Substitutions in a minibinder against a DUF7661 family protein

The target was a DUF7661 family protein from Enterobacterales, possibly a single domain of it, with this sequence: MMVFNVFGRTIGVKAAESGWKLYRVDLTENKHSPLRGYVIPPDVELNDLTQWLDDIFHEMATAENSEVKHLK

The binder was a helical, 90-residue minibinder that began as: GREELEERLERFLREYQRLMLRVQRGEGELPEIAEELRELLEDIQAARDELRAMPEYPDLAKRYRRAGRSIHGLYYFTRRLVAEERAAAQ

Predicted structure:
């Protein structure tokens, strides 16, 4: 599972046949749960995931948390 | 012009929010919501094509891209829910 910092939130992304599934990730407790309401389309390439996360969660951006970063 | 495109974008975003809330609350039939999302996605993709022909509004094209991707993702999520519901009914 790929892990991103999305405007201060830790989001996991996992490939599936129906598209990229999103997860809320807690790195401190090493837990994750499904993040409902979104599936990134299956034809989106791995290199484009950061921009897609930026675009779909842009409203969460703040002055303190203004970027999407691939963590691992 | 620009004002018309901004008004259209506001309508797209209001409809997206309405459909998102129905999906979250389980209000209405998922296949019908998915069809509404498909139509909304088609409509905003056409608007994005219009904006590609208008290089004078790059900031607005970016806002349309974000809205379009939000609609696209919710559509695929809703399609997955429809598929899961049909599989569970077998």
């Amino acid at each position: 599972m790929m892990v991103f910092n999305v405007f201060g939130r830790t989001i996991g992304v996992k490939a599936a046949e129906s598209g990229w599934k999103l997860y809320r990730v807690d790195l401190t407790e090493n837990k994750h749960s499904p993040l409902r309401g979104y599936v990134i389309p299956p034809d989106v390439e791995l290199n484009d995931l950061t921009q897609w996360l930026d675009d779909i969660f842009h409203e969460m951006a703040t002055a303190e948390n203004s970027e999407v970063k691939h963590l691992k | 012009g620009r004002e018309e495109l901004e008004e259209r974008l506001e309508r797209f975003l209001r409809e997206y929010q309405r459909l998102m809330l129905r999906v979250q609350r389980g209000e209405g039939e998922l296949p019908e919501i998915a069809e509404e999302l498909r139509e909304l996605l088609e409509d905003i993709q056409a608007a994005r094509d219009e904006l590609r022909a208008m290089p004078e509004y790059p900031d607005l094209a970016k806002r349309y891209r974000r809205a379009g991707r939000s609609i696209h993702g919710l559509y695929y999520f809703t399609r997955r829910l429809v598929a899961e519901e049909r599989a569970a009914a077998q």

The site on the target combined a loop running from Arg36 to Pro42, a helical patch including Trp52, Asp55, Ile56 and His58, and a flank formed by Ser18 and the strand residue Lys21. The binder faced it with its third helix, where every substitution fell. Each variant was made from the working design, meaning the best so far, and compared with it. All structures and binding effects here were computed, not measured.

The R69V variant, set against the starting design, was predicted to be a far weaker binder. Binder Arg69 had lain against target Trp52, formed a salt bridge with Asp55 and hydrogen-bonded to the backbone of Tyr38. A short, neutral valine could supply neither polar interaction, which may explain why the variant could not be placed reliably on the target.

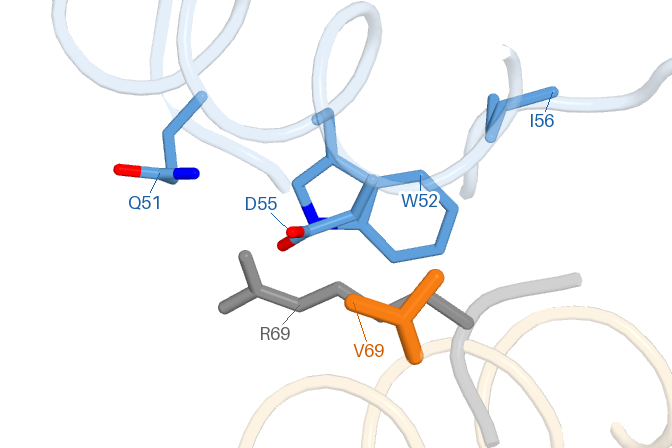
R69V, with the old side chain in gray, the new one in orange, and target Gln51, Trp52, Asp55 and Ile56 in blue. Dashes in these pictures mark polar contacts in a single prediction; a bond that most other predictions lack is treated as absent in the text.

Modelling of R69M placed it far below the working design. Methionine kept much of arginine's length and flexibility, yet no dependable binding arrangement emerged. Reach alone seemed a poor replacement for a positive charge beside target Asp55.

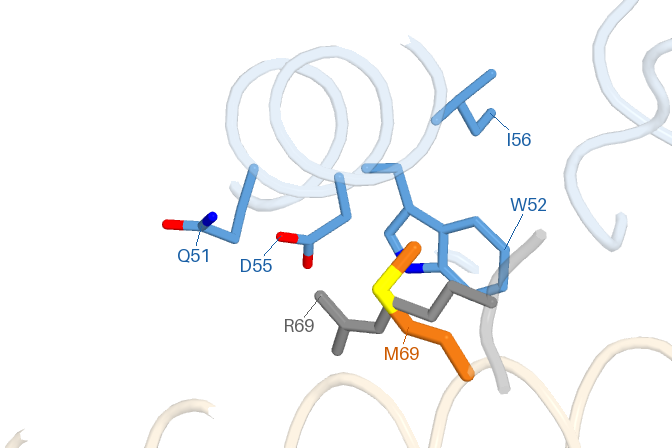
R69M beside target Gln51, Trp52, Asp55 and Ile56.

R69L, within the binding helix, was predicted to strongly disfavor binding. Leucine can suit an aromatic neighbor such as target Trp52, but it could not replace arginine's salt bridge, and the binder's position was again uncertain.

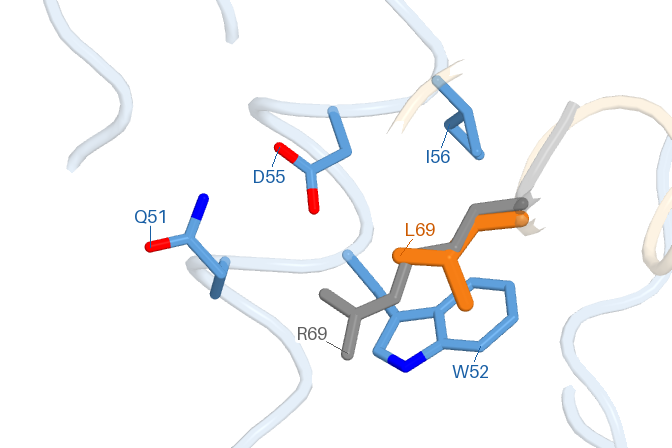
R69L laid onto the earlier design's pose, with target Gln51, Trp52, Asp55 and Ile56.

R69T appeared highly detrimental to predicted binding. Threonine still touched target Trp52 and Asp55, with a hydrogen bond to Asp55 replacing the salt bridge. Elsewhere, binder Arg66 gained a salt bridge to target Asp54, binder His72 gained a hydrogen bond to target Asp43, and binder Arg80 no longer held its charge near target Lys21. However, binder Gly73 lost its backbone hydrogen bond to target Val39, and binder Phe77 lost contact with target Tyr38. The gains apparently could not offset the missing charge and a looser hold on the loop.

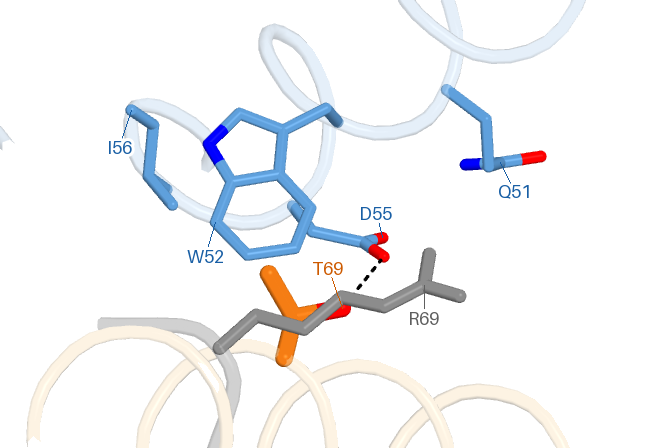
R69T near target Gln51, Trp52, Asp55 and Ile56.

The H72M variant's predicted affinity increased, and it became the working design. Binder His72 had rested against target Pro41 and Trp52, and methionine met the same residues, so no new partner explained the gain. A flexible, nonpolar side chain may simply have fitted those two rings better than the polar imidazole did.

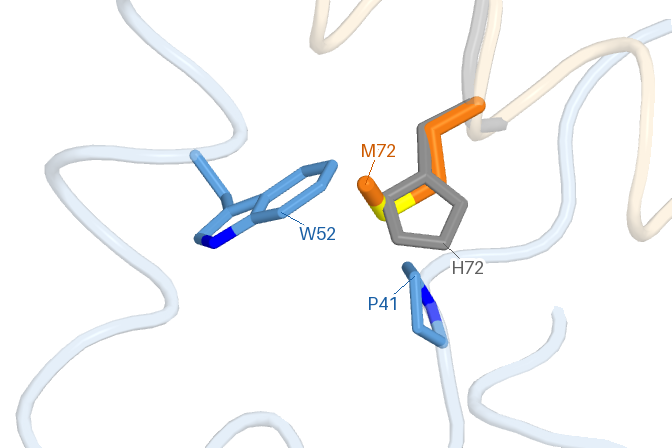
H72M with target Pro41 and Trp52.

Compared with the working design, now carrying Met72, the R66H variant was predicted to bind far more weakly. Binder Arg66 had made a salt bridge to target Asp55 and a hydrogen bond to His58, lying close against both. The shorter, largely neutral histidine held no lasting contact, and the binder sat differently, suggesting that arginine had helped orient the helix.

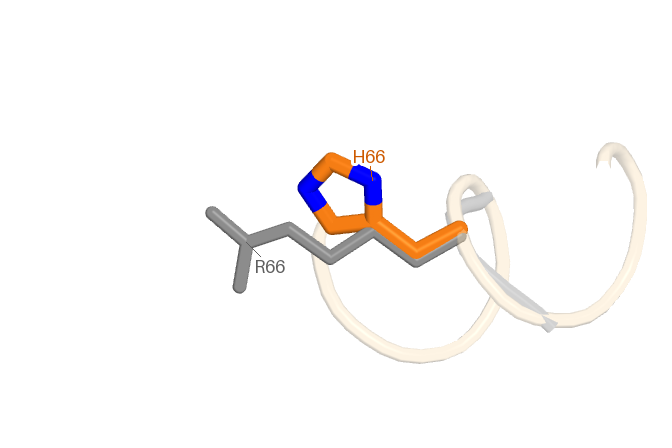
R66H, with the old binder laid onto the new pose and no target residue near enough to draw.

The S70L variant, set against the working design, was a roughly equivalent binder in the predictions. Binder Ser70 had only grazed target Tyr38 and Ile56, whereas leucine settled against Ile56. Binder Arg69 also regained its hydrogen bond to the backbone of target Tyr38, but binder Phe77 lost contact with target Arg36, as did binder Arg80 with target Lys21. These changes may have cancelled out, and the substitution was not kept.

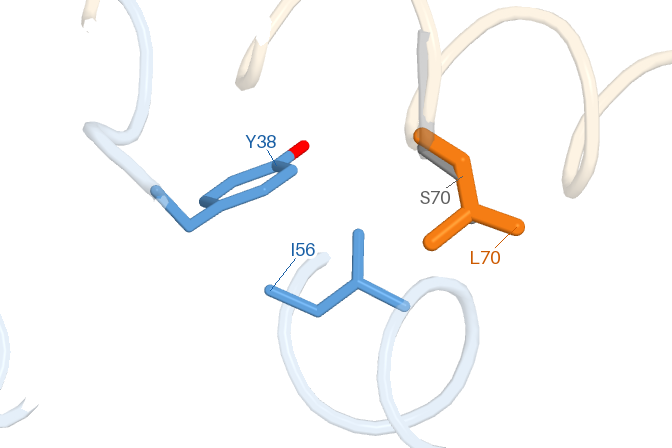
S70L beside target Tyr38 and Ile56.

Modelling of S70M placed it about level with the working design. Like leucine, methionine turned serine's glancing approach into real contact with target Ile56. Extra nonpolar contact there seemed to add little, and Ser70 stayed.

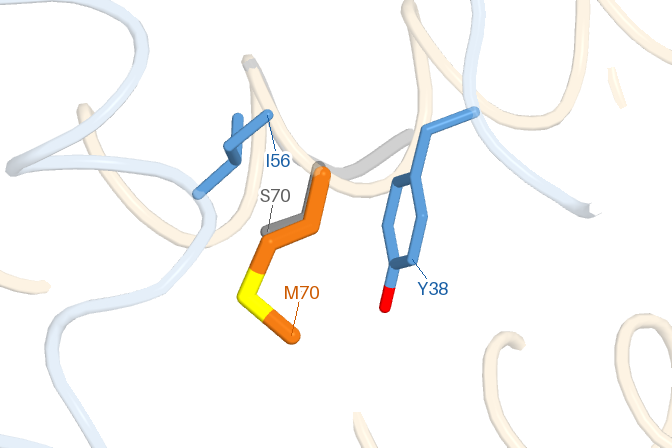
S70M beside target Tyr38 and Ile56.

R66Y was computed to strongly disfavor binding. Where arginine had engaged both target Asp55 and His58, tyrosine merely brushed His58, and the binder shifted its placement. A large ring with a hydroxyl apparently could not stand in for a flexible, charged side chain.

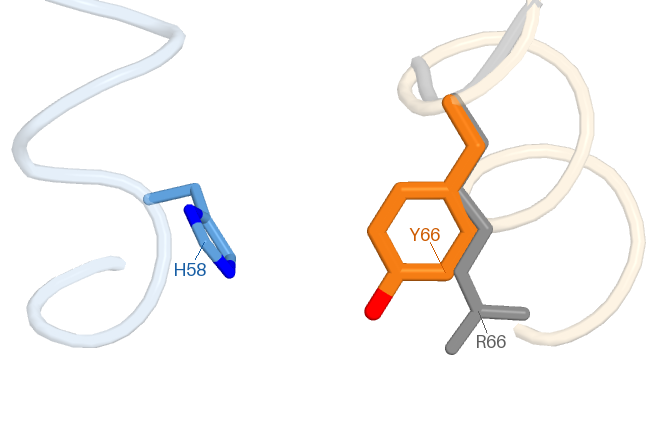
R66Y near target His58, with the old binder laid onto the new pose.

R66L appeared very detrimental to modelled binding. Leucine maintained no contact with the target, and the binder again docked differently. Together with histidine and tyrosine, this suggested that position 66 needed arginine's combination of reach and charge to engage target Asp55 and His58.

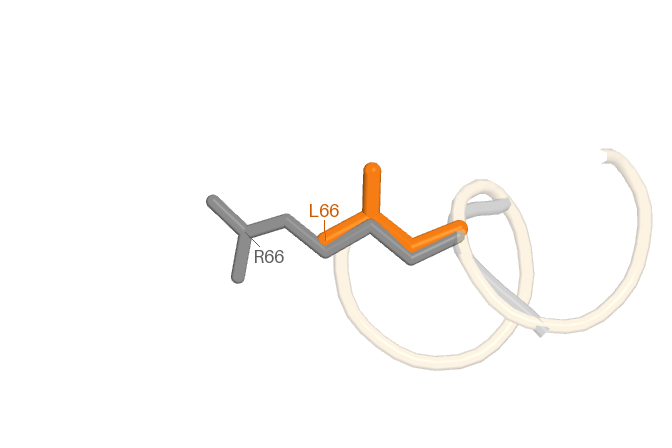
R66L, with the old binder laid onto the new pose and no target residue within drawing distance.

The Y76F variant's predicted affinity decreased sharply. Binder Tyr76 had covered target Val39, Pro41 and Pro42, and removing only its hydroxyl left the binder without a convincing placement. No hydrogen bond had been identified for that hydroxyl, so the contacts did not explain the size of the loss.

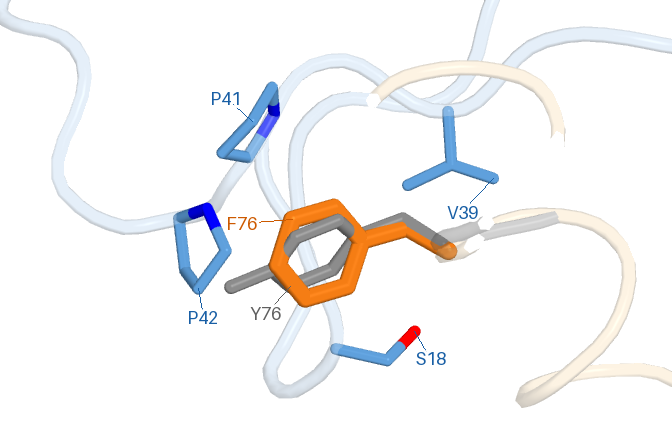
Y76F laid onto the earlier design's pose, with target Ser18, Val39, Pro41 and Pro42.

Compared with the working design, R69M, this time made alongside Met72, was expected to bind far more weakly. Arginine had touched target Trp52 and paired with Asp55, whereas methionine kept only an uncharged contact with Asp55 in an altered pose. The apparent need for that salt bridge had survived the change at position 72.

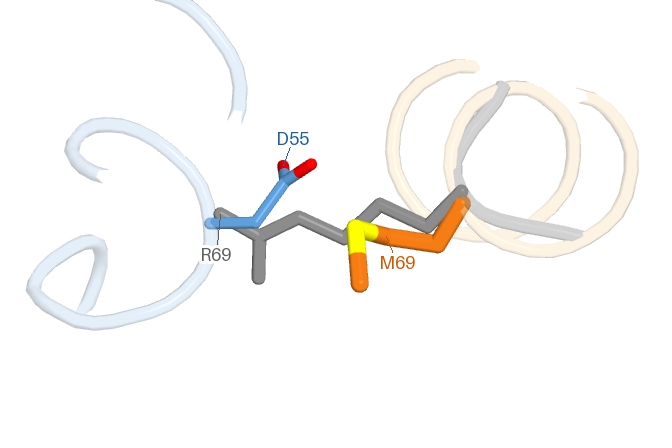
R69M near target Asp55, with the old binder laid onto the new pose.

The F77Y variant, set against the working design, was predicted to be a stronger binder and was carried forward. Both rings lay along target Arg36, Gly37, Tyr38 and Val39. A hydroxyl might suit the polar backbone of a loop, but no new bond was identified for it, and the unchanged contacts left the cause open.

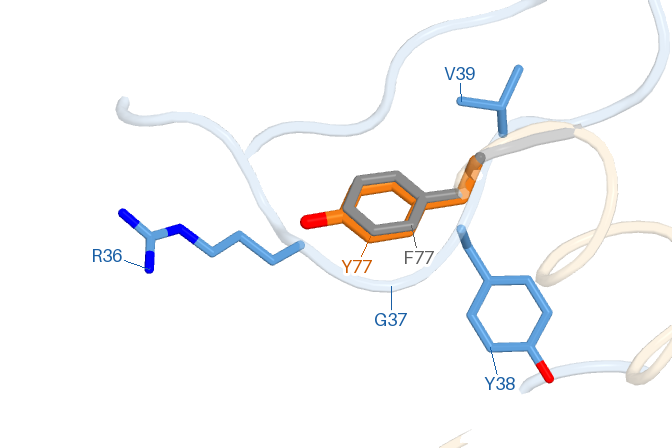
F77Y along target Arg36, Gly37, Tyr38 and Val39.

Modelling of R80W placed it above the working design. Binder Arg80 had touched target Val39 and Lys21, bringing two positive charges close together. Tryptophan rested on target Ser18 and Lys21, probably relieving the repulsion while offering a broad face to the lysine side chain. Trp80 joined Met72 and Tyr77 in the working design.

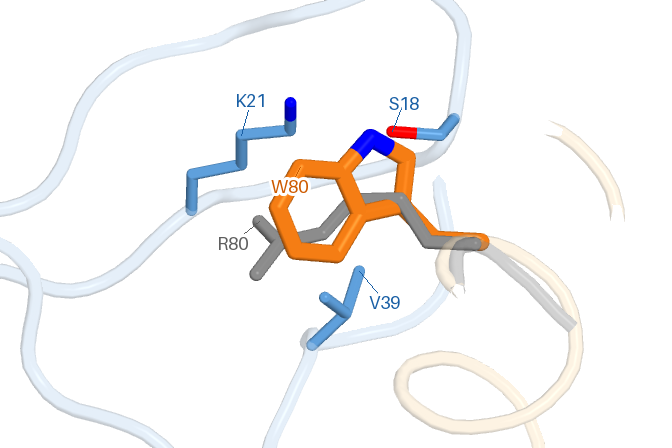
R80W with target Ser18, Lys21 and Val39.

Y77F, a return to the original residue, was predicted to strongly disfavor binding. Tyrosine had lined the target loop from Arg36 to Val39, but with phenylalanine no trustworthy complex emerged. Earlier designs had docked with Phe77 alongside Arg80, so the hydroxyl may have mattered more with Trp80 present, although the contacts did not show why.

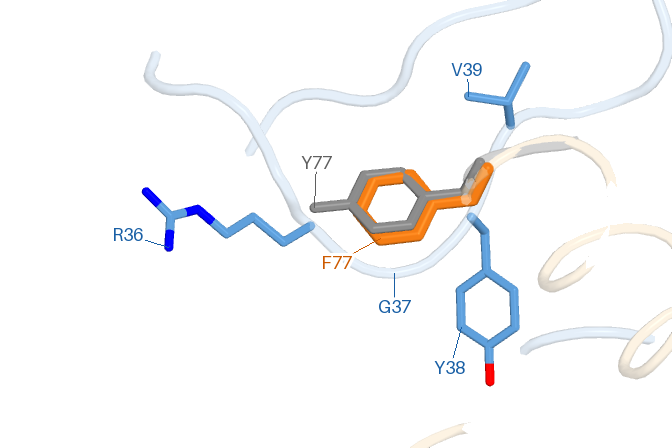
Y77F laid onto the earlier design's pose, with target Arg36, Gly37, Tyr38 and Val39.

R65Y appeared highly detrimental to computed binding. Binder Arg65 had both touched target Asp55 and formed a salt bridge with it. Tyrosine preserved the touch without the charge pairing, which pointed to the salt bridge as the valuable part, even with two other binder arginines nearby.

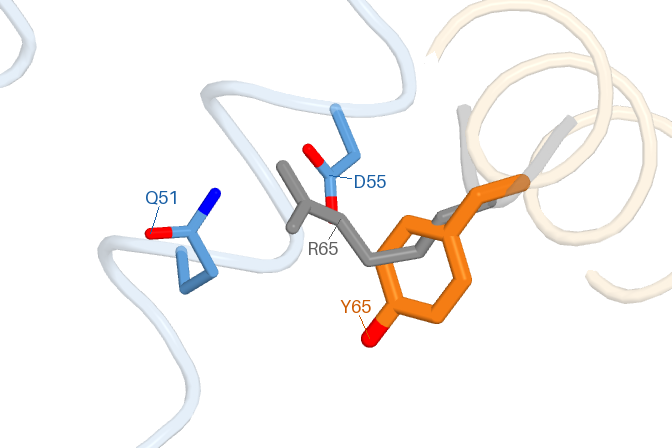
R65Y beside target Gln51 and Asp55.

The Y76R variant's predicted affinity decreased greatly. Of tyrosine's partners on the target, Val39, Pro41 and Pro42, arginine retained only Pro41. Binder Met72 also lost contact with target Trp52, and Tyr16, on the binder's first helix, lost a hydrogen bond to target Tyr38. Since phenylalanine had also fared badly, neither a ring alone nor a long polar side chain seemed sufficient here.

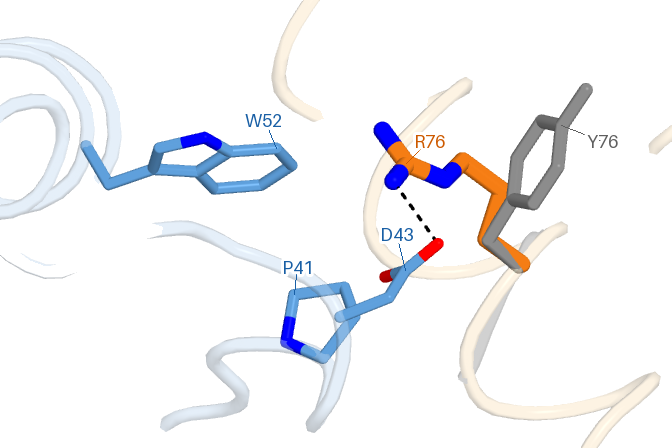
Y76R with target Pro41, Asp43 and Trp52, the old binder laid onto the new pose.

Compared with the working design, the R69Y variant was predicted to bind far more weakly. Arginine's contact with target Trp52 and salt bridge to Asp55 gave way to a complex with no well-defined arrangement. Like the other replacements at this position, tyrosine lacked a positive charge, the likeliest shared cause.

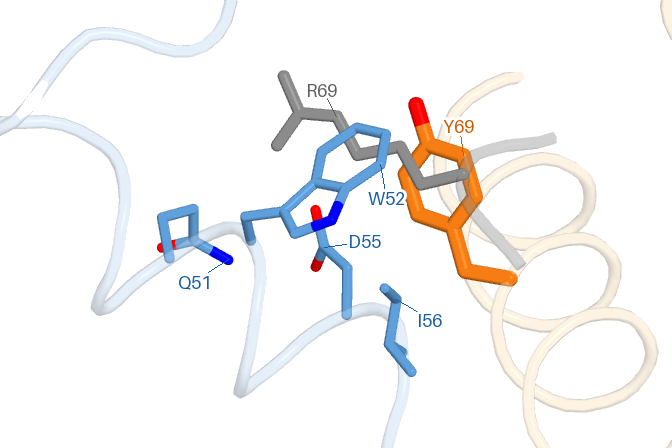
R69Y near target Gln51, Trp52, Asp55 and Ile56.

The best design overall carried H72M, F77Y and R80W. Its interface was modelled with confidence, and it was predicted to bind far better than the starting design. Its sequence was: GREELEERLERFLREYQRLMLRVQRGEGELPEIAEELRELLEDIQAARDELRAMPEYPDLAKRYRRAGRSIMGLYYYTRWLVAEERAAAQ

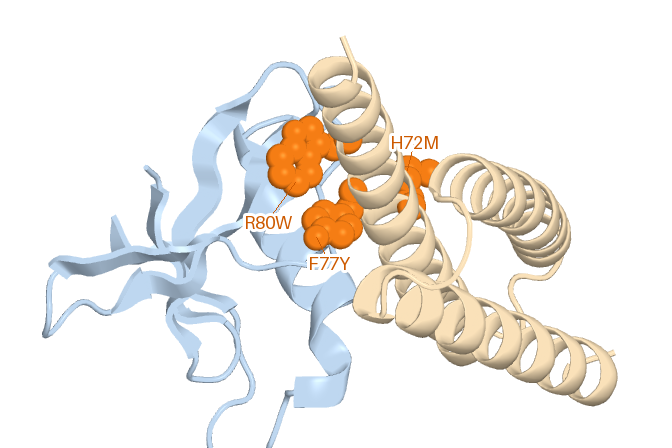
The whole final complex, with the target in pale blue, the binder in pale orange and the side chains changed by H72M, F77Y and R80W as orange spheres.

Against the target's helical patch, the predictions favored arginine at binder positions 65, 66 and 69, gathered around target Asp55. In the final design, Arg65 and Arg69 formed salt bridges with it, while Arg66 lay against it and target His58. Every replacement tried at these positions carried a large predicted cost, although lysine was never tested. Larger nonpolar residues at binder position 70 reached target Ile56 without a clear benefit.

Along the target's loop and flank, the predictions favored nonpolar and aromatic side chains: methionine at binder position 72 against target Pro41 and Trp52, tyrosines at 76 and 77 over the loop, and tryptophan at 80 against target Ser18 and Lys21. Hydrogen bonds from binder Gly73 to target Val39 and from binder Tyr16 to target Tyr38 completed the interface, though neither position was varied. The changes to avoid, as modelled, were removing an arginine near target Asp55, replacing binder Tyr76 or Tyr77 even with phenylalanine, and setting a positive charge beside target Lys21.